A proline set within a helix marks the binding site on SecB, the bacterial preprotein translocase subunit. The binder is a 72-residue minibinder that lays two helices across this site.

Target sequence: MQSASFSIINYQFDEVYINLHNYKEGDLGILFTTKGVFQKDKKVFELIFSVSLQHENTEPFVRINCKGLFEFKNVETIEDIPDFFYKNSIAILFPYVRAYISLVTTQANVPGIILPTYNLSSLEEKLRNNTTEA

Starting binder: GEAEIKAIVEKNEPKYRKAREAVNKALAKQAERKAGGDEDAKRKARKKYQKLQEQEVKDSVEELTKSLRESQ

Computed backbone of the complex, before any changes:
């Protein structure tokens, strides 16, 4: 029996929302979400990593989606996906997302935001709970 | 194992660097506009943001490596 492995194919920021009417003074709130779709026929996993930035009691002034595409070896069904994939796929994407948030806020000519290090276990749990097979 | 971890890091580190380079260029461009032709101020801004880029790439590689090792 050969062990399962994965690699990133590509990533894409396919939704970017900026509305500086919602930009206020106050504490910055950062919301992360993850969800996934395993494309069984192609043996490809679509990871959607979403980030929303908002100040206290306001609507988001930035919201982005990063779609990461991952391919597998020795995986046929969603149940074959190795346990380590869920945390490590997020760990691979996070630096791309961090860079993009800094770019977007800087280019919008507001103070650039650098996403902090984050507990990946929370994001891993969300990904596991929000993954479907297509 | 360590060989698989190394392969993942080697695949992604150049791409992280490229992504941070875009941020560095945007920040340097802002600082160049504020410098108003002062070539010394422009040079200092580029150096500052290049140094920041290198540190951010290093931190990203370290975080990824840590996550991959914790998954062993």
């Amino acid at each position: 029996m050969q062990s399962a492995s994965f690699s990133i194919i590509n990533y894409q920021f396919d939704e970017v929302y900026i509305n500086l009417h919602n930009y206020k003074e106050g504490d910055l709130g950062i919301l992360f979400t993850t969800k996934g779709v395993f494309q069984k026929d192609k043996k490809v996993f679509e990871l959607i990593f979403s980030v929303s930035l908002q100040h206290e009691n306001t609507e988001p002034f930035v919201r982005i989606n990063c779609k990461g595409l991952f391919e597998f070896k020795n995986v046929e069904t969603i149940e074959d996906i190795p346990d380590f994939f869920y945390k490590n796929s997020i760990a691979i994407l996070f630096p791309y997302v961090r860079a993009y948030i800094s770019l977007v806020t800087t280019q919008a000519n507001v103070p650039g935001i650098i996403l902090p290090t984050y507990n990946l276990s929370s994001l891993e749990e969300k990904l596991r709970n929000n993954t479907t097979e297509a | 194992g360590e060989a698989e971890i190394k392969a993942i890091v080697e695949k992604n580190e150049p791409k992280y660097r490229k992504a941070r380079e875009a941020v560095n260029k945007a920040l340097a461009k802002q600082a160049e506009r504020k410098a108003g032709g002062d070539e010394d101020a422009k040079r200092k801004a580029r150096k500052k943001y290049q140094k920041l880029q290198e540190q951010e790439v290093k931190d990203s590689v370290e975080e990824l490596t840590k996550s991959l090792r914790e998954s062993q």

All structures and effects described here are computed, and none has been checked by experiment. Each variant carries one binder mutation and is compared with the running best from which it is made.

Y16W enlarges a ring on binder helix 1 that rests against target P95 and Y96 and hydrogen-bonds to the backbone of target I92. The predicted outcome for engagement of the target is an improvement. Tryptophan keeps these contacts and also lies against I92. Elsewhere, binder A19 and Q30 gain contacts while binder I8, K11 and N12 lose some, so the benefit may reflect a shifted helix as well as a broader ring. Y16W is carried forward.

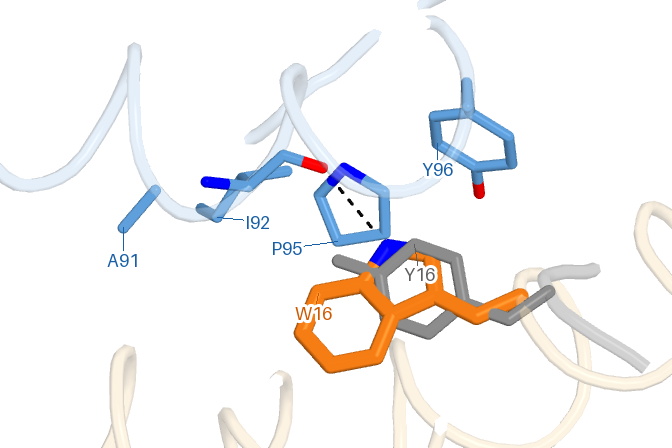
Y16W, with the old side chain in gray, the new one in orange, and target A91, I92, P95 and Y96 in blue. In every panel, a dashed line is a polar contact in that particular model; some don't hold up in repeat predictions, and the text doesn't count them.

R20K exchanges one positive side chain for another where helix 1 meets target A99. Modelled in complex with the target, the variant is seemingly no different as a binder. Lysine only grazes A99, which suggests that the arginine contact contributes little. R20 stays.

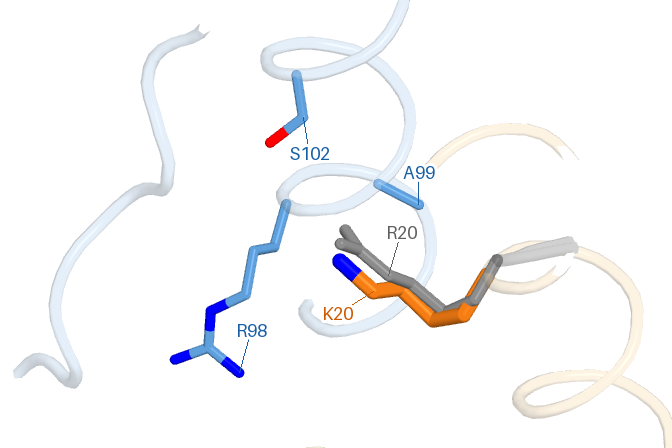
R20K beside target R98, A99 and S102.

W16I puts a branched aliphatic side chain in place of the ring covering target I92, P95 and Y96. Predicted binding after this mutation is far weaker. Isoleucine still meets P95 and Y96 but loses both the packing against I92 and the hydrogen bond to its backbone. The position probably needs a ring that can donate that bond, and W16 stays.

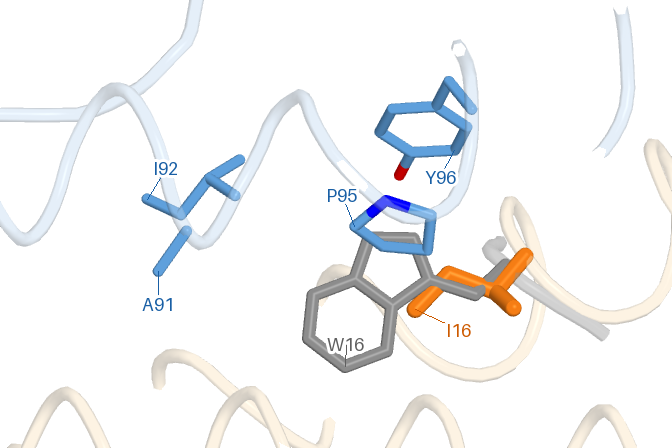
W16I with target A91, I92, P95 and Y96.

D59P changes a residue on binder helix 2 that has no lasting contact with the target. The computed outcome is a large loss, and the mutation is dropped. Proline brushes target T117, while binder E70 and S71 lose their polar links to target K87 and N88. Lacking a backbone amide hydrogen, proline likely distorts the helix that holds them in place.

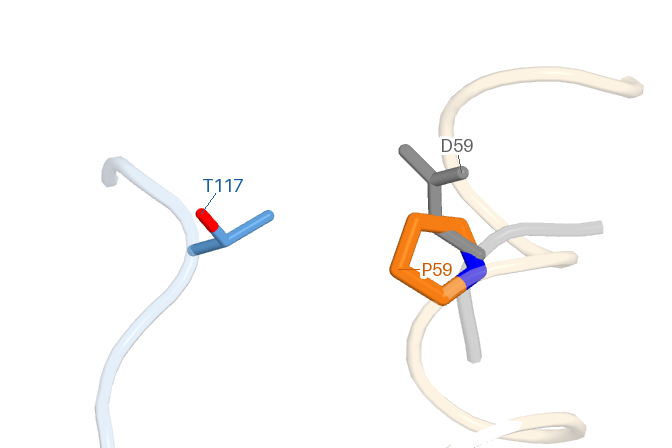
D59P near target T117.

N12H introduces an imidazole ring where helix 1 leans on target I92. The modelled variant seems to bind about as well as the running best. Histidine meets I92 too, apparently adding nothing useful, and binder L68 loses its packing against target N88. N12 stays.

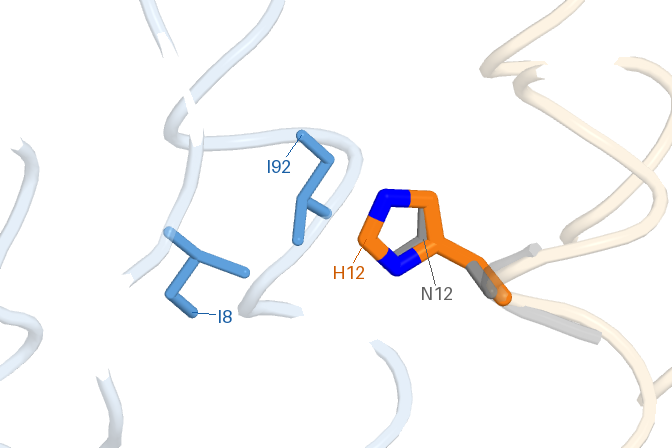
N12H with target I8 and I92.

R33M removes the charge from a helix 1 residue that only skims target N109. Binding afterwards is expected to be about the same. Methionine makes no consistent contact, as might be expected at the rim of the interface, and is not kept.

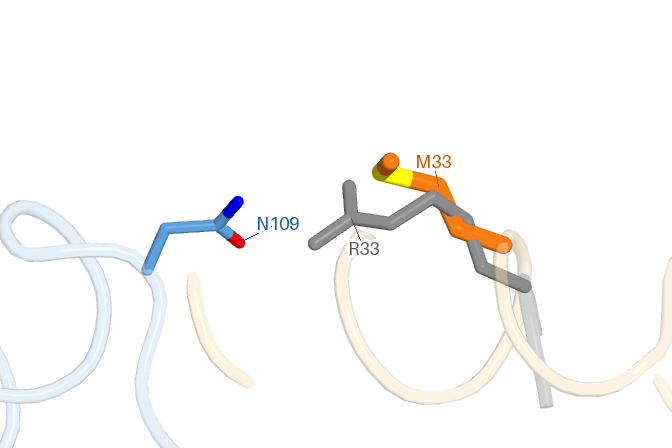
R33M near target N109.

V23A shortens a helix 1 side chain that sits against target A99, S102 and L103. The predicted outcome for engagement is a large improvement. Alanine retains only the A99 contact, while binder L27 now reaches target S102. The smaller side chain probably lets the binder and target helices settle together more closely. This variant becomes the running best.

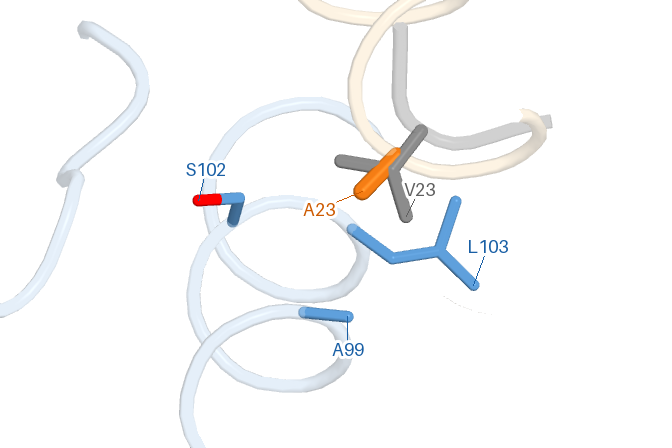
V23A facing target A99, S102 and L103.

L27A trims the leucine one turn further along, which spans target S102, T106, G112 and I114. In the modelled complex, this variant appears to be a weaker binder. Alanine hardly reaches T106, and binder Q30 trades its hold on target P111 and G112 for contact with T106. Leucine seems to fill space that a methyl group cannot, and it stays.

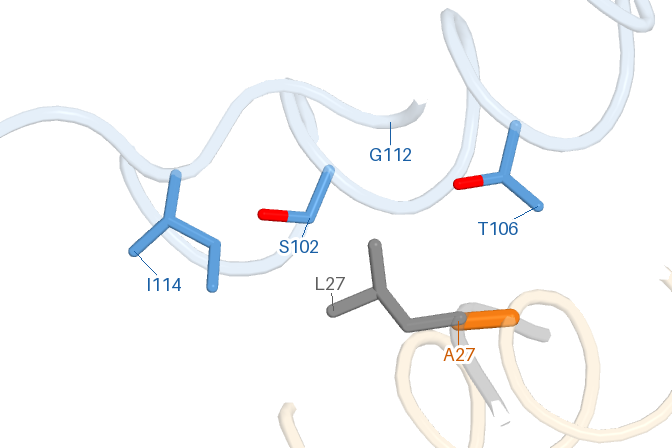
L27A with target S102, T106, G112 and I114.

R20Y replaces an arginine that, in the running best, touches target A99 and hydrogen-bonds to target S102. Computed binding after the mutation is stronger. Tyrosine gives up the hydrogen bond but lies across target P95, R98 and A99. Its flat ring plausibly covers this surface better than arginine or lysine, and removing a positive charge near R98 may also help. R20Y joins Y16W and V23A in the running best.

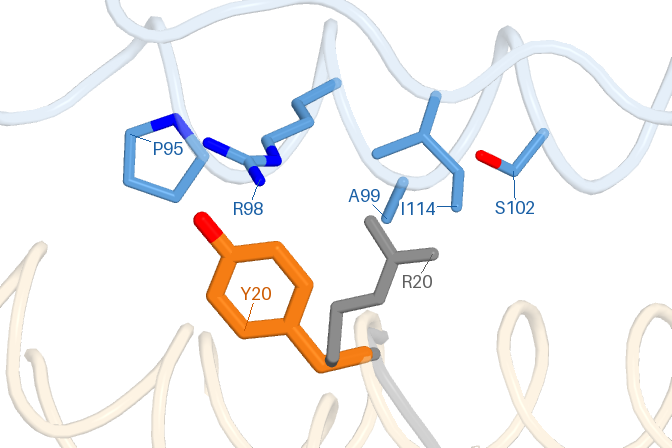
R20Y among target P95, R98, A99, S102 and I114.

Q30R alters a helix 1 glutamine that rests on target P111 and hydrogen-bonds to the backbone of target V110 and G112. The predicted outcome is essentially no change. Arginine bonds to target N109 instead and lies along T106, V110 and P111, while binder L27 loses touch with target S102 and I114. The gains and losses appear to cancel, and Q30 stays.

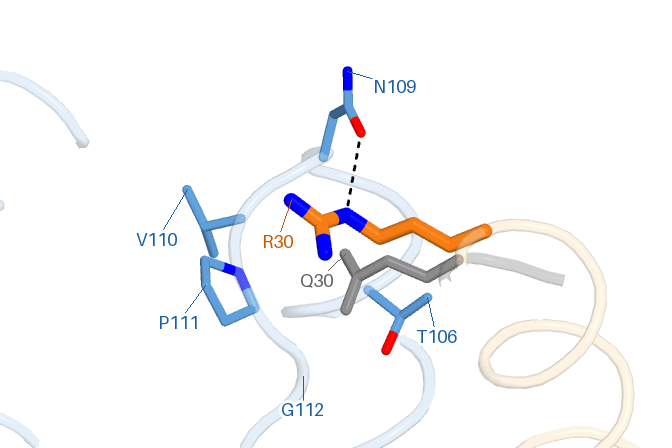
Q30R with target T106, N109, V110, P111 and G112.

L64W adds bulk where helix 2 contacts target I92. Modelled with the target, the variant is seemingly a weaker binder. Tryptophan reaches target N88 and A91 as well as I92, but binder L68 loses a backbone hydrogen bond with N88, and binder E56 its packing against target R98. The large ring may wedge helix 2 out of position, and L64 stays.

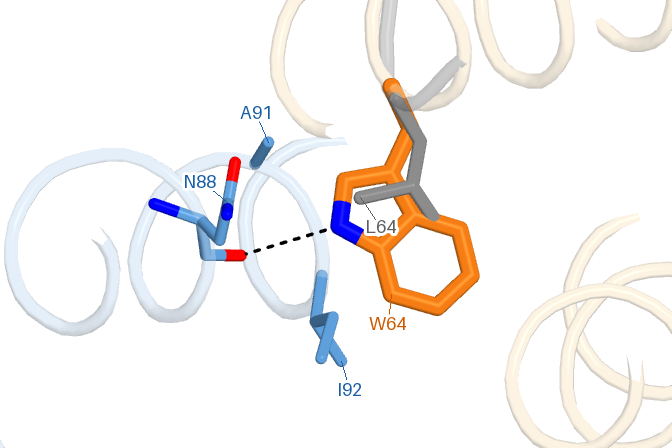
L64W beside target N88, A91 and I92.

A23Y places a phenol ring where the binder's alanine meets target A99. Predicted binding is then far weaker. The binder adopts a different pose, with tyrosine against target T106 and hydrogen-bonded to the backbone of T106 and V110. The original arrangement probably has no room for the ring, and the mutation is dropped.

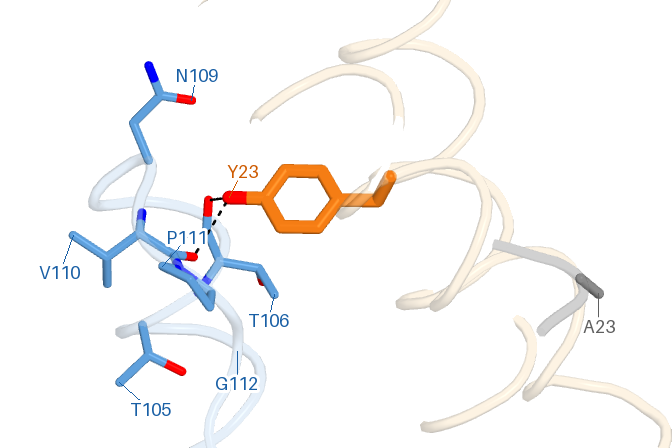
A23Y, with the old binder laid onto the new pose, near target T105, T106, N109, V110, P111 and G112.

R33W substitutes a large aromatic for the arginine in glancing contact with target N109. The computed outcome for engagement is little or no change. Binder Q30 picks up target T106, but tryptophan, like methionine, finds no steady partner. R33 stays.

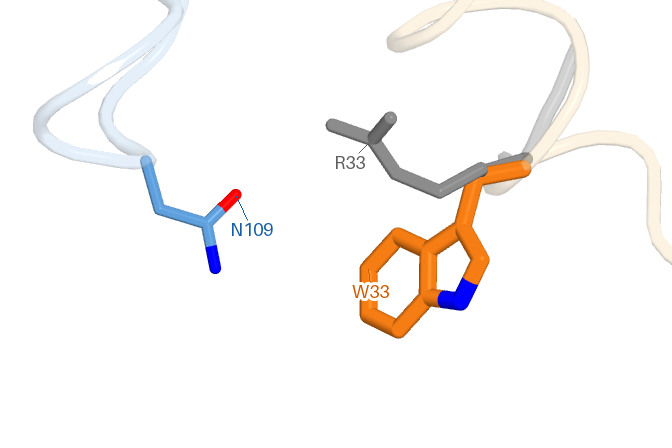
R33W near target N109.

W16Y restores the starting residue where tryptophan covers target I92, P95 and Y96 and bonds to the I92 backbone. The modelled variant seems about equal to the running best as a binder. Tyrosine keeps the hydrogen bond and the P95 and Y96 contacts, and binder I8, K11 and N12 regain their starting interactions while a few others lapse. Tryptophan's earlier advantage thus appears to depend on the surrounding sequence, which now includes Y20 and A23. W16 stays.

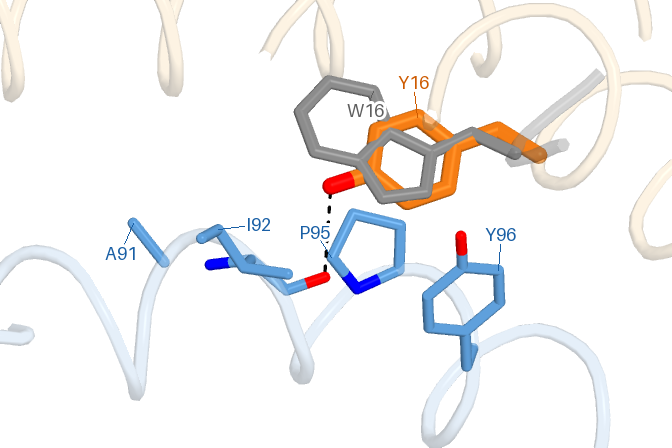
W16Y with target A91, I92, P95 and Y96.

Q55D adds a negative charge at a helix 2 position with no regular target contact. Binding after Q55D is predicted to be about the same. Aspartate also stays clear of the target, which likely explains the result, and it is not kept.

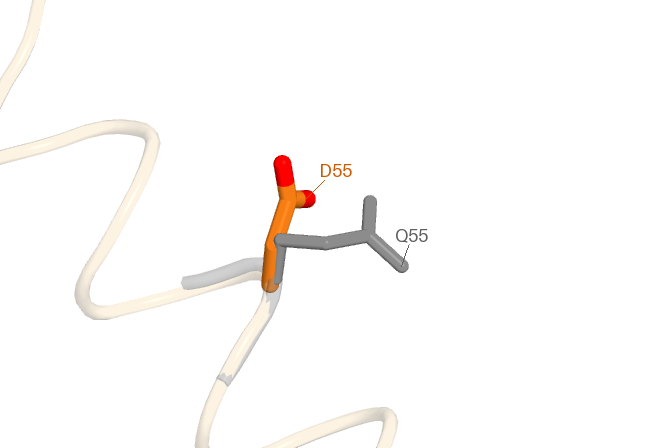
Q55D, with no target residue close enough to be drawn.

A23F sets a purely nonpolar ring in place of the alanine against target A99. The predicted outcome is a large loss. Phenylalanine meets target S102 and L103, but binder L27 comes away from target S102, G112 and I114. Taken with valine and tyrosine, this points to size as the problem at position 23. Alanine stays.

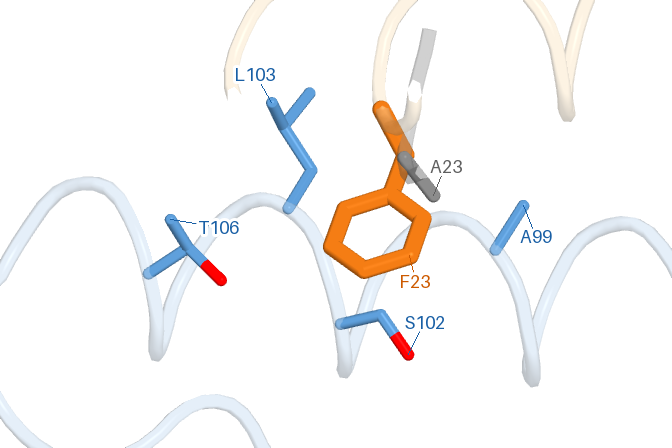
A23F facing target A99, S102, L103 and T106.

N12L replaces an asparagine that now only brushes target I8 and I92. In the computed complex, the variant seems no different as a binder. Leucine settles against I92 and binder A26 regains target T106, but binder A19 loses target Y96 and binder L68 its hydrogen bond with target N88. These shifts may offset one another, and N12 stays.

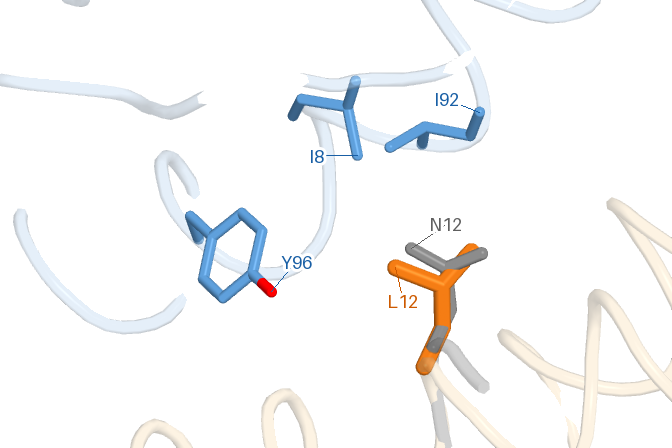
N12L with target I8, I92 and Y96.

N12E puts a negative charge at that same position, on the fringe of target I8 and I92. Expected binding afterwards is about the same. Glutamate rests against I92 as histidine and leucine do, suggesting that the chemistry here matters little. The running best is unchanged.

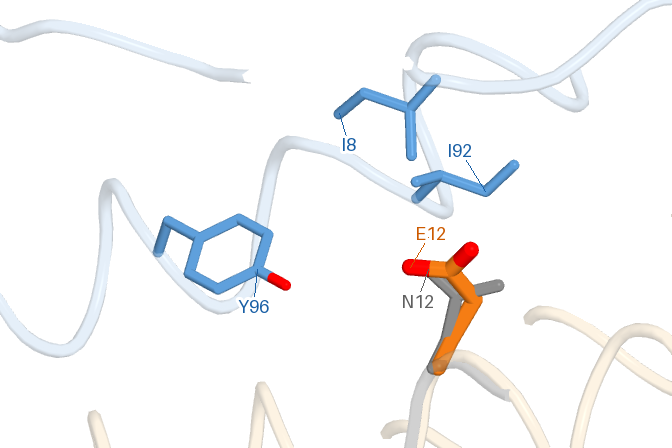
N12E with target I8, I92 and Y96.

E56L removes a helix 2 glutamate that lies against target R98 and forms a salt bridge with it. The modelled outcome for engagement is no real change. Leucine makes only faint contact with R98 and target I114, while binder Y20 gains a hydrogen bond to R98. That bond may compensate, or the salt bridge may be worth little. E56 stays.

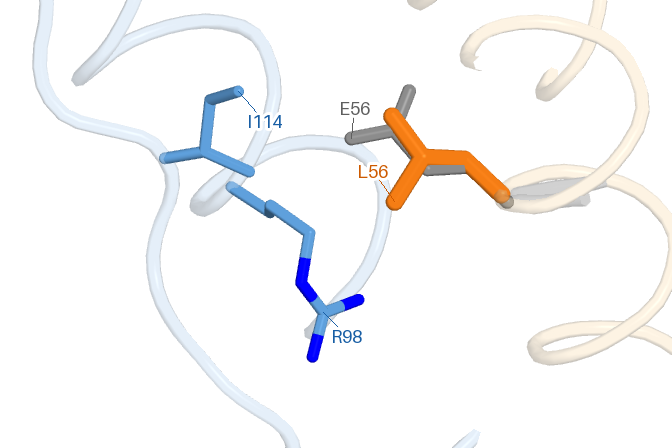
E56L near target R98 and I114.

The best design overall carries Y16W, R20Y and V23A. It is predicted to bind far better than the starting binder, and its interface is modelled with confidence.

Final binder: GEAEIKAIVEKNEPKWRKAYEAANKALAKQAERKAGGDEDAKRKARKKYQKLQEQEVKDSVEELTKSLRESQ

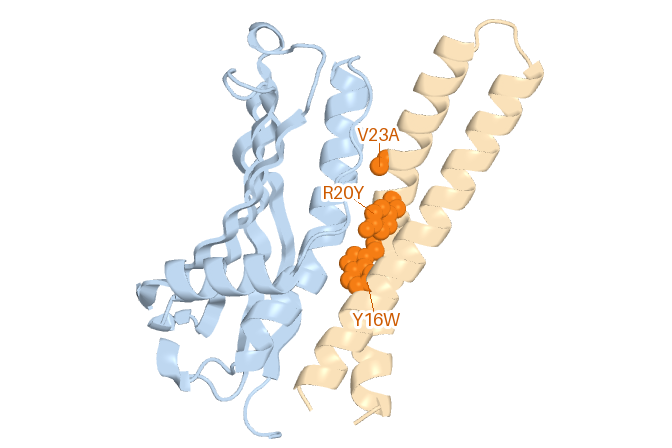
The whole final complex, with the target in pale blue, the binder in pale orange and the side chains that differ from the start as orange spheres.

The predictions favor a binder whose first helix matches side-chain size to the target surface from I92 to T106. Binder position 16 suits an aromatic hydrogen-bond donor for the backbone of target I92, with tryptophan and tyrosine about equal in the final setting. Position 20 does better with tyrosine over target P95, R98 and A99 than with a flexible positive side chain. Position 23 calls for a small residue, alanine, opposite target A99, whereas position 27 needs the reach of leucine toward target T106 and I114. At position 30, either glutamine or arginine can engage the neighbouring target loop.

On helix 2, the predictions favor leucine at position 64 against target I92, and an unbroken helix that presents binder S67, E70 and S71 to target K87 and N88. Binder positions 12, 33, 55 and 56 tolerate the substitutions tried, with no predicted gain. The changes to avoid are bulk at 23, isoleucine in place of the ring at 16, trimming 27 to alanine, tryptophan at 64 and proline within helix 2.